Interviewer: The target is head decoration protein, with this sequence: MSNFIGANVTNVTKKNQSDVVIKKVISTVANVTLPEGEEVLEPGQVLVTMNGGATFDVAAVDAEANGILCEALTATGDAEVLLIGVVREKYLTGLDVSHKEHLFANKIILK

The starting minibinder is: SLEFTKEHMSEERLKAMSIKELKKIAKQFRELISDLEIEMPDDPEAIQMIAELKELLGMVEKVINQ

Predicted structure:
Amino acid sequence: MSNFIGANVTNVTKKNQSDVVIKKVISTVANVTLPEGEEVLEPGQVLVTMNGGATFDVAAVDAEANGILCEALTATGDAEVLLIGVVREKYLTGLDVSHKEHLFANKIILK
Amino acid sequence: SLEFTKEHMSEERLKAMSIKELKKIAKQFRELISDLEIEMPDDPEAIQMIAELKELLGMVEKVINQ
């Protein structure tokens, strides 16, 4: 659990012993796909939507990443996805260097 | 992109939110903008992002002030 400056900790997502989201400005509940063969996606999973947020998928290398999973996902279905905010880079899952410019452009800032 | 974000912050969606929630979001936008202005004052990409964040904040403030 990270300490934040100010009153920006309204929906801190706790996963085991890490705190991925520093500041949650805008999030949404959206359908997220659990890839075949995966048992769980952890908070901090880098995601992409290509259909305006109707569905989010795990971002492949070079994907125009635009979301961060805020809660654990154990089956394809609705979960909270961060759209604008600040996250701790070291706790992200599936982050590739190719994603960083896209996350920044989509107002997801890595710290 | 800004267009994607605007769809999730449509006037319809913002008007469905409570004034308390809207004010909290506005405060978080202002804090993020301030942090970027302090940390990255001359970075061209940050300058563009700040402009976009200010536009999004304006959408929230417009609904608050209705």

Designer: Every structure and binding outcome here is a computed prediction, and none is an experimental measurement.

Interviewer: The first step is K24Y+E45L. Binder K24 has no steady partner, and E45 rests on target F104. Which direction does predicted binding move?

Designer: It stays about flat, so the start remains the working design. Y24 finds no partner either, and L45 still meets F104, which suggests that contact needs no negative charge.

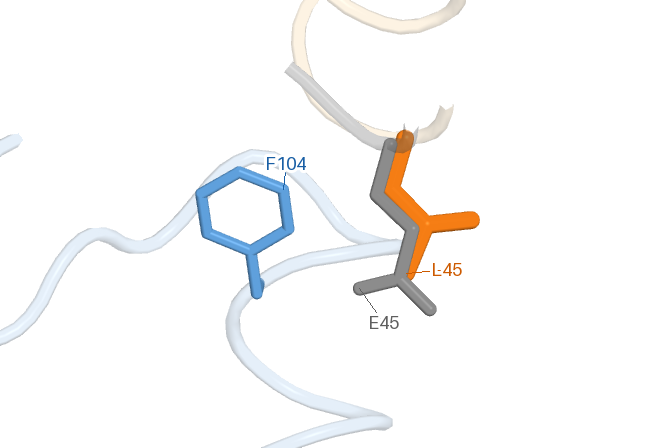
E45L beside target F104, with the old side chain gray, the new one orange and target residues blue. Throughout, dashed lines are the polar contacts of just the one model drawn; the text counts only contacts that most of the models share.

Interviewer: Binder E39 forms a salt bridge with target K111. Up, down or flat: modelled binding after E39R?

Designer: Down. R39 makes no lasting contact, probably because a positive arginine cannot replace an acid opposite a lysine.

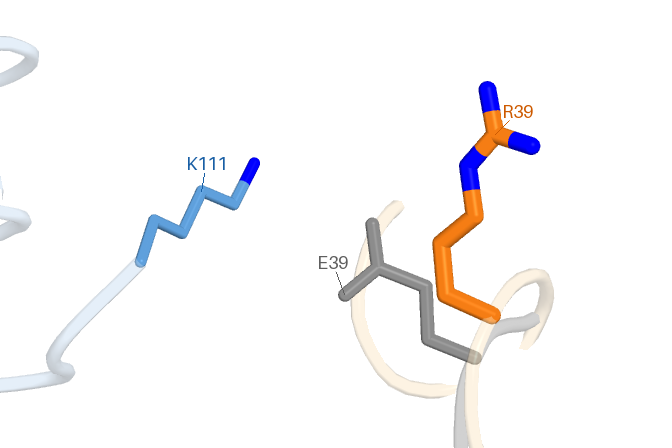
E39R beside target K111.

Interviewer: Binder M9 lies against target I26, and L32 against target I109. How would binding shift with M9V+L32A?

Designer: It is predicted to weaken sharply, and the binder has no reliable placement. Both side chains shrink, which may leave gaps between hydrophobic surfaces, though their effects can't be separated.

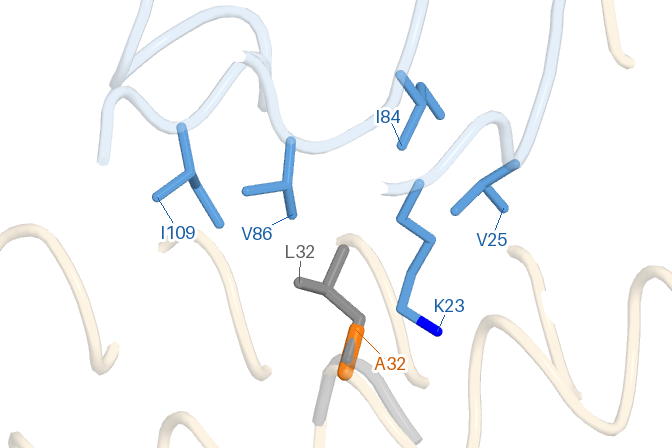
L32A laid onto the earlier design's pose, with target K23, V25, I84, V86 and I109.

Interviewer: Evaluate the effect of L32E+E45P on affinity. The original residues touch target I109 and F104, respectively.

Designer: Predicted affinity falls steeply, with no dependable pose. Glutamate would put a charge among hydrophobic side chains, and proline could disturb its helix. Either might be responsible.

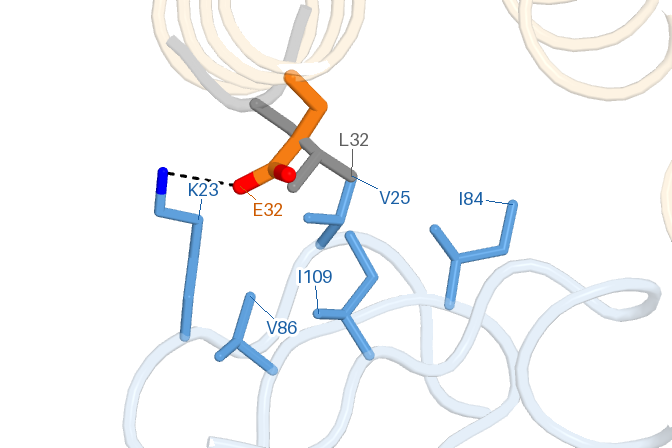
L32E with target K23, V25, I84, V86 and I109.

Interviewer: Binder E31 has a salt bridge to target K23. Which way does computed binding go with E31T?

Designer: It holds about level, and the mutation is not kept. T31 hydrogen-bonds to K23, so one polar contact seems to stand in for another.

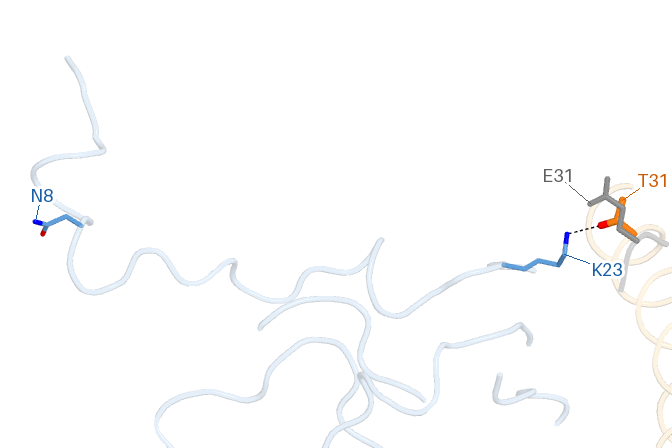
E31T with target N8 and K23.

Interviewer: F29D+E31L changes that same partner of K23, plus binder F29, which sits on target V25, I26 and I84. Is the prediction up, down or flat?

Designer: Far down, with the binding geometry left uncertain. Since E31 can give up its charge for threonine, the likelier cause is putting aspartate where an aromatic ring covers a hydrophobic patch. L31 may contribute too.

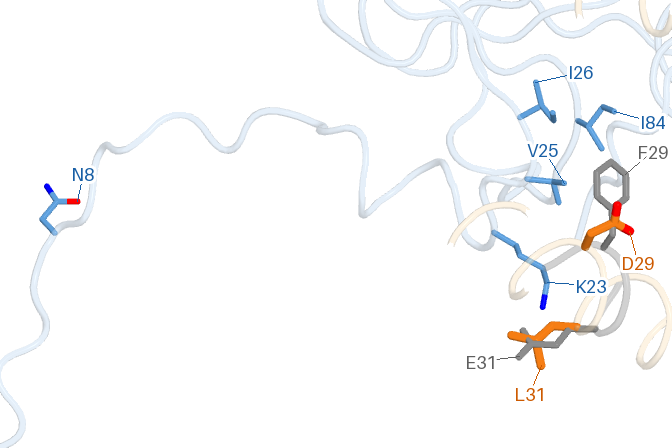
F29D+E31L with target N8, K23, V25, I26 and I84.

Interviewer: Binder Q28 leans on target V25, while I50 has no regular target contact. How would binding respond to Q28E+I50R?

Designer: It is predicted to change little, so the start is still the working design. E28 keeps V25 and adds a salt bridge to target K23, binder L36 reaches target F104, and R50 stays unengaged. The contacts don't explain why these additions bring no gain.

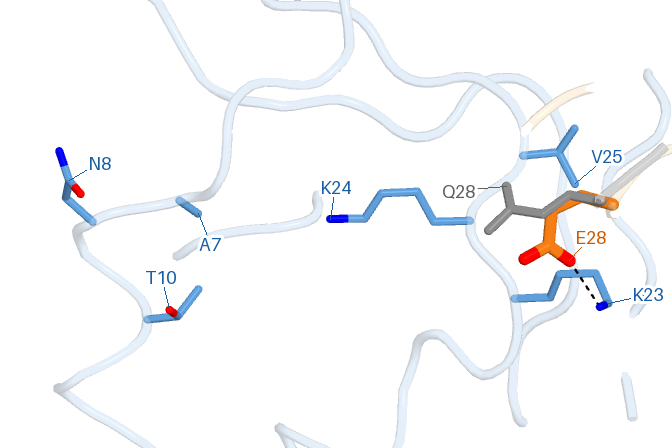
Q28E with nearby target residues, including K23, K24 and V25.

Interviewer: Assess E45K+M49A. Binder E45 touches target F104, and M49 spans target F104, K107 and I109.

Designer: Predicted affinity increases, and this becomes the working design. K45 and A49 both touch F104, while binder L32 and L36 ease away from I109, and L56 from K107. Losing contacts doesn't account for a gain. Perhaps alanine relieves crowding or lysine suits nearby target E101, but neither mutation can be credited alone.

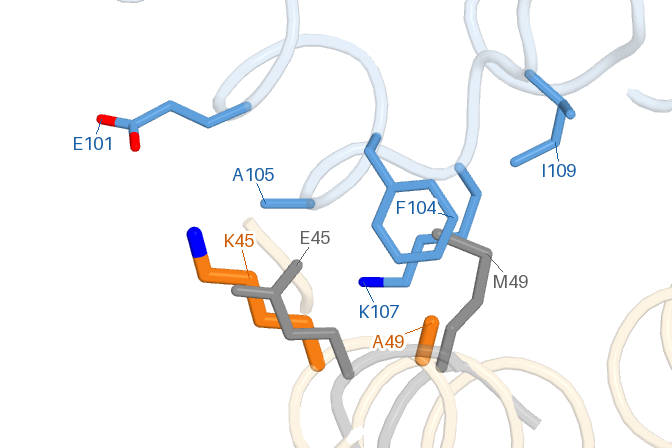
E45K+M49A with target E101, F104, A105, K107 and I109.

Interviewer: Binder L32 now only grazes target I84, V86, K107 and I109, and L56 just brushes I84. Where does modelled binding move with L32F+L56Y?

Designer: Steeply downward. F32 presses on all four of those residues plus target V25 and G85, Y56 has no steady partner, and binder A49 reaches K107. The ring may be too bulky for this spot despite its extra contacts, although Y56 could share the blame.

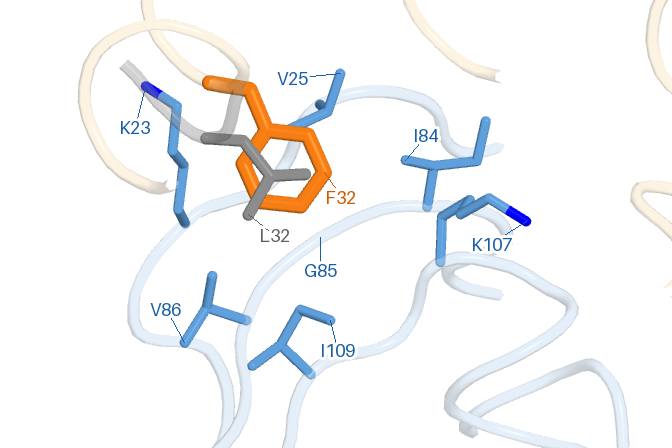
L32F with target K23, V25, I84, G85, V86, K107 and I109.

Interviewer: Binder E52 lies along target K107 and forms a salt bridge with it. Up, down or flat after E52K?

Designer: Predicted binding is down by a lot. K52 still touches K107, but the bridge is gone, and repulsion between the lysines likely adds to the loss.

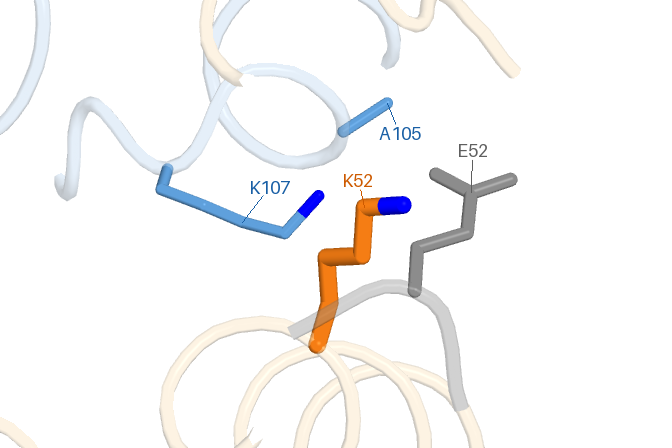
E52K with target A105 and K107.

Interviewer: Binder I25 rests on target I26, and L32 skims the patch around target I84. What would I25R+L32S do to binding?

Designer: It is expected to weaken greatly, and no trustworthy pose emerges. Both mutations put polar groups against a hydrophobic surface, where giving up their water is probably costly.

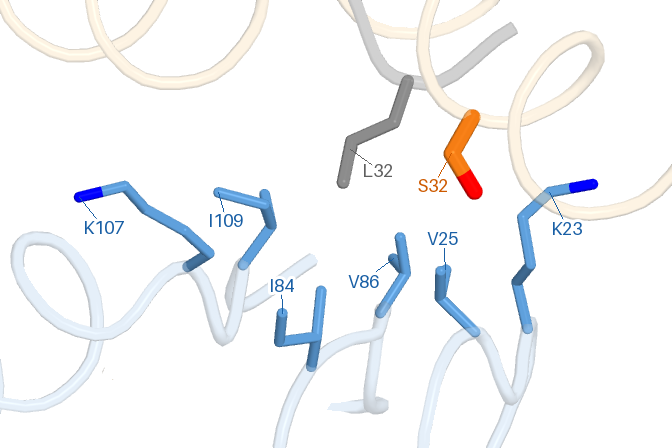
L32S with target K23, V25, I84, V86, K107 and I109.

Interviewer: Evaluate Q28E+E52W. Binder Q28 currently touches target K23 and V25, and E52 pairs with target K107.

Designer: Computed affinity drops heavily, and the binder's placement is unclear. Q28E is tolerated in an earlier pairing, so suspicion falls on E52W, which removes the salt bridge just as E52K does.

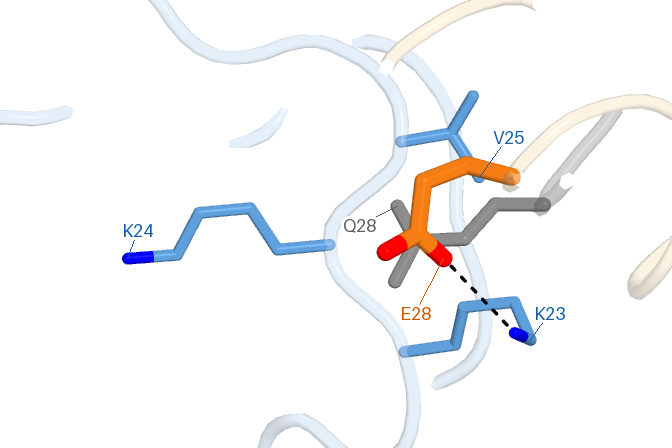
Q28E with target K23, K24 and V25.

Interviewer: Binder E31 bridges to target K23, while L32 lightly meets the patch around target I84. Which direction does E31D+L32F take predicted binding?

Designer: Far downward. The shorter D31 loses K23, and F32 contacts target K23, V25, I84, G85, V86 and I109. Binder L2 also picks up target N106 and K107, and H8 hydrogen-bonds to target T28. Both steps containing L32F fare badly, hinting that the ring shifts the binder unfavorably, but neither isolates it.

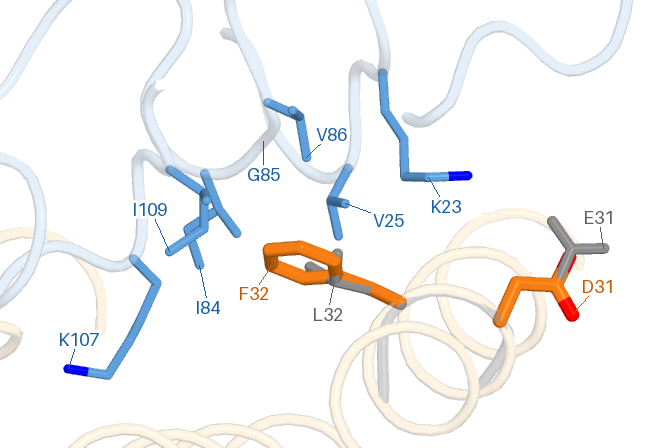
E31D+L32F, with the old binder laid onto the new pose, near target residues including K23, V25, I84 and I109.

Interviewer: Binder F29 still covers target V25, I26 and I84. Is modelled binding up, down or flat with F29P?

Designer: Down severely, without a credible pose. Proline removes the aromatic ring and a backbone hydrogen-bond donor within a helix, so both packing and fold may suffer.

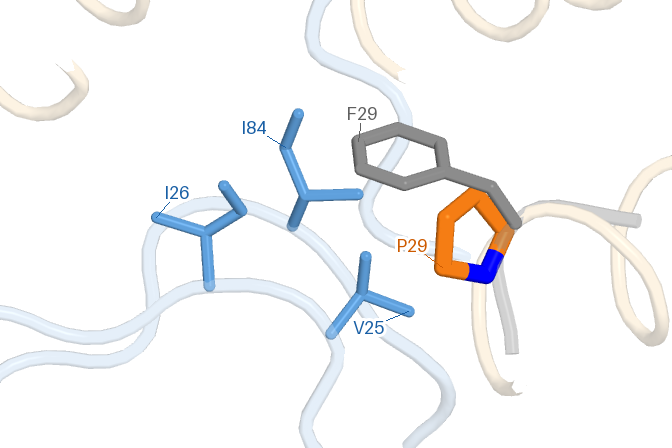
F29P with target V25, I26 and I84.

Interviewer: Binder M40 and K45 both touch target F104. How would binding shift if the binder took on M40E+K45Y?

Designer: It is predicted to weaken. Y45 stays on F104, but E40 lets go. Binder H8 also loses target T28, while A49 gains target K107. Position 45 keeps its contact with varied side chains, so losing the hydrophobic methionine seems the likelier cause.

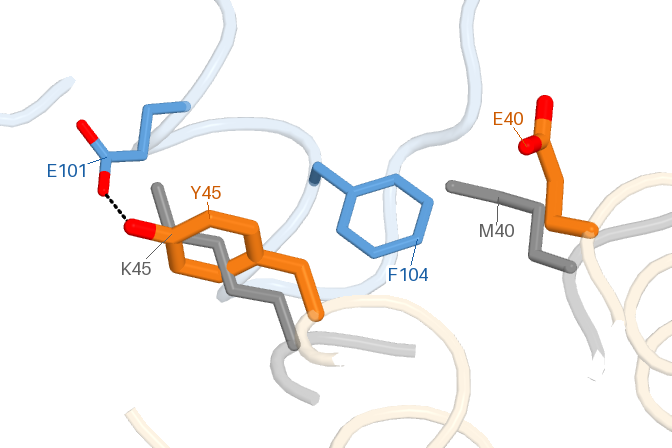
M40E+K45Y with target E101 and F104.

Interviewer: Binder A46 makes only glancing contact with target F104. What is the effect of A46S on affinity?

Designer: The prediction shows no discernible effect, so alanine stays. S46 remains at the fringe of F104, where a small side chain apparently matters little. Elsewhere, binder F4 trades target G53 for N66, and A49 reaches target K107.

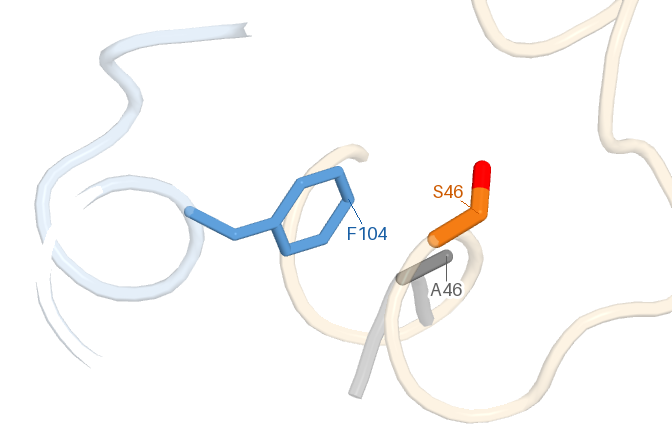
A46S beside target F104.

Interviewer: Binder H8 sits against target T28 and L83, and binder K24 has no stable contact. Which way does computed binding move with H8Q+K24R?

Designer: Upward, and both mutations join the working design. Q8 keeps both neighbors and hydrogen-bonds to T28, while R24 hydrogen-bonds to the backbone of target K24. Glutamine's flexible amide or arginine's longer reach could explain the gain, or both.

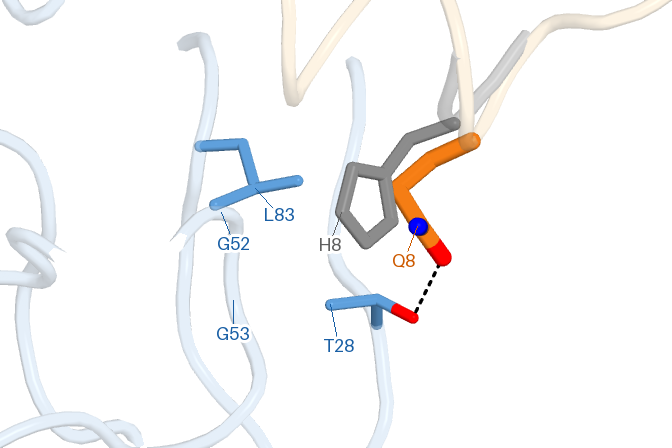
H8Q with target T28, G52, G53 and L83.

Interviewer: Binder T5 touches target I84. Up, down or flat: predicted binding after T5L?

Designer: Up, so it is carried forward. L5 also rests on I84, and leucine probably suits that hydrophobic neighbor better than polar threonine. Binder S1 gains a backbone hydrogen bond to target N106, while F4 loses target F56.

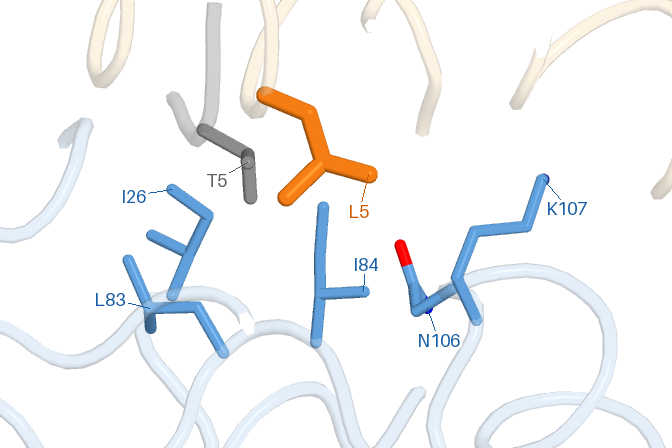
T5L with target I26, L83, I84, N106 and K107.

Interviewer: Which variant ranks highest overall?

Designer: The one carrying T5L+H8Q+K24R+E45K+M49A. Its predicted binding is far better than the start's, and its interface is modelled with confidence. In that model, binder Q8 hydrogen-bonds to the backbone of target G52, so its bond to T28 is not a fixed feature.

Its sequence is: SLEFLKEQMSEERLKAMSIKELKRIAKQFRELISDLEIEMPDDPKAIQAIAELKELLGMVEKVINQ

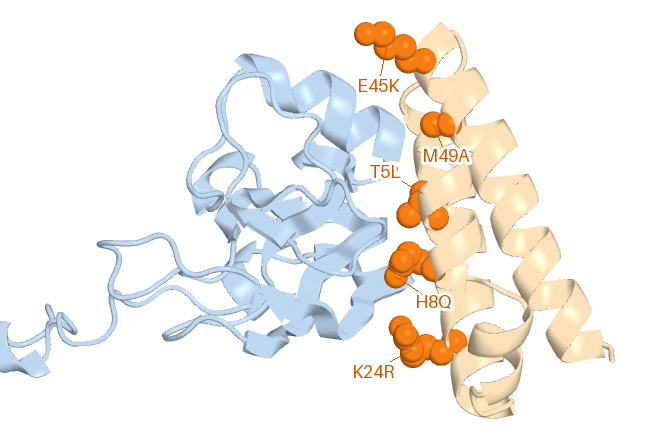
The whole final complex, with the target pale blue, the binder pale orange and side chains that differ from the start as orange spheres.

Interviewer: What does this target want from a binder?

Designer: The predictions favor hydrophobic cover for target V25, I26, L83 and I84, supplied by binder F4, L5, M9, I25 and the ring of F29. Binder position 32 does best as leucine, since smaller, polar and aromatic replacements all fare badly, though always alongside another mutation. Around target F104, they favor keeping binder M40 and pairing K45 with a small A49.

They also favor acids at binder positions 39 and especially 52, facing target K111 and K107. Position 31 accepts glutamate or threonine as a partner for target K23, and binder Q8 and R24 together add hydrogen bonds. The things to avoid are positive charges in place of E39 or E52, charged groups on the hydrophobic patch, proline in the interface helices, and added bulk at position 32, even when it makes more contacts.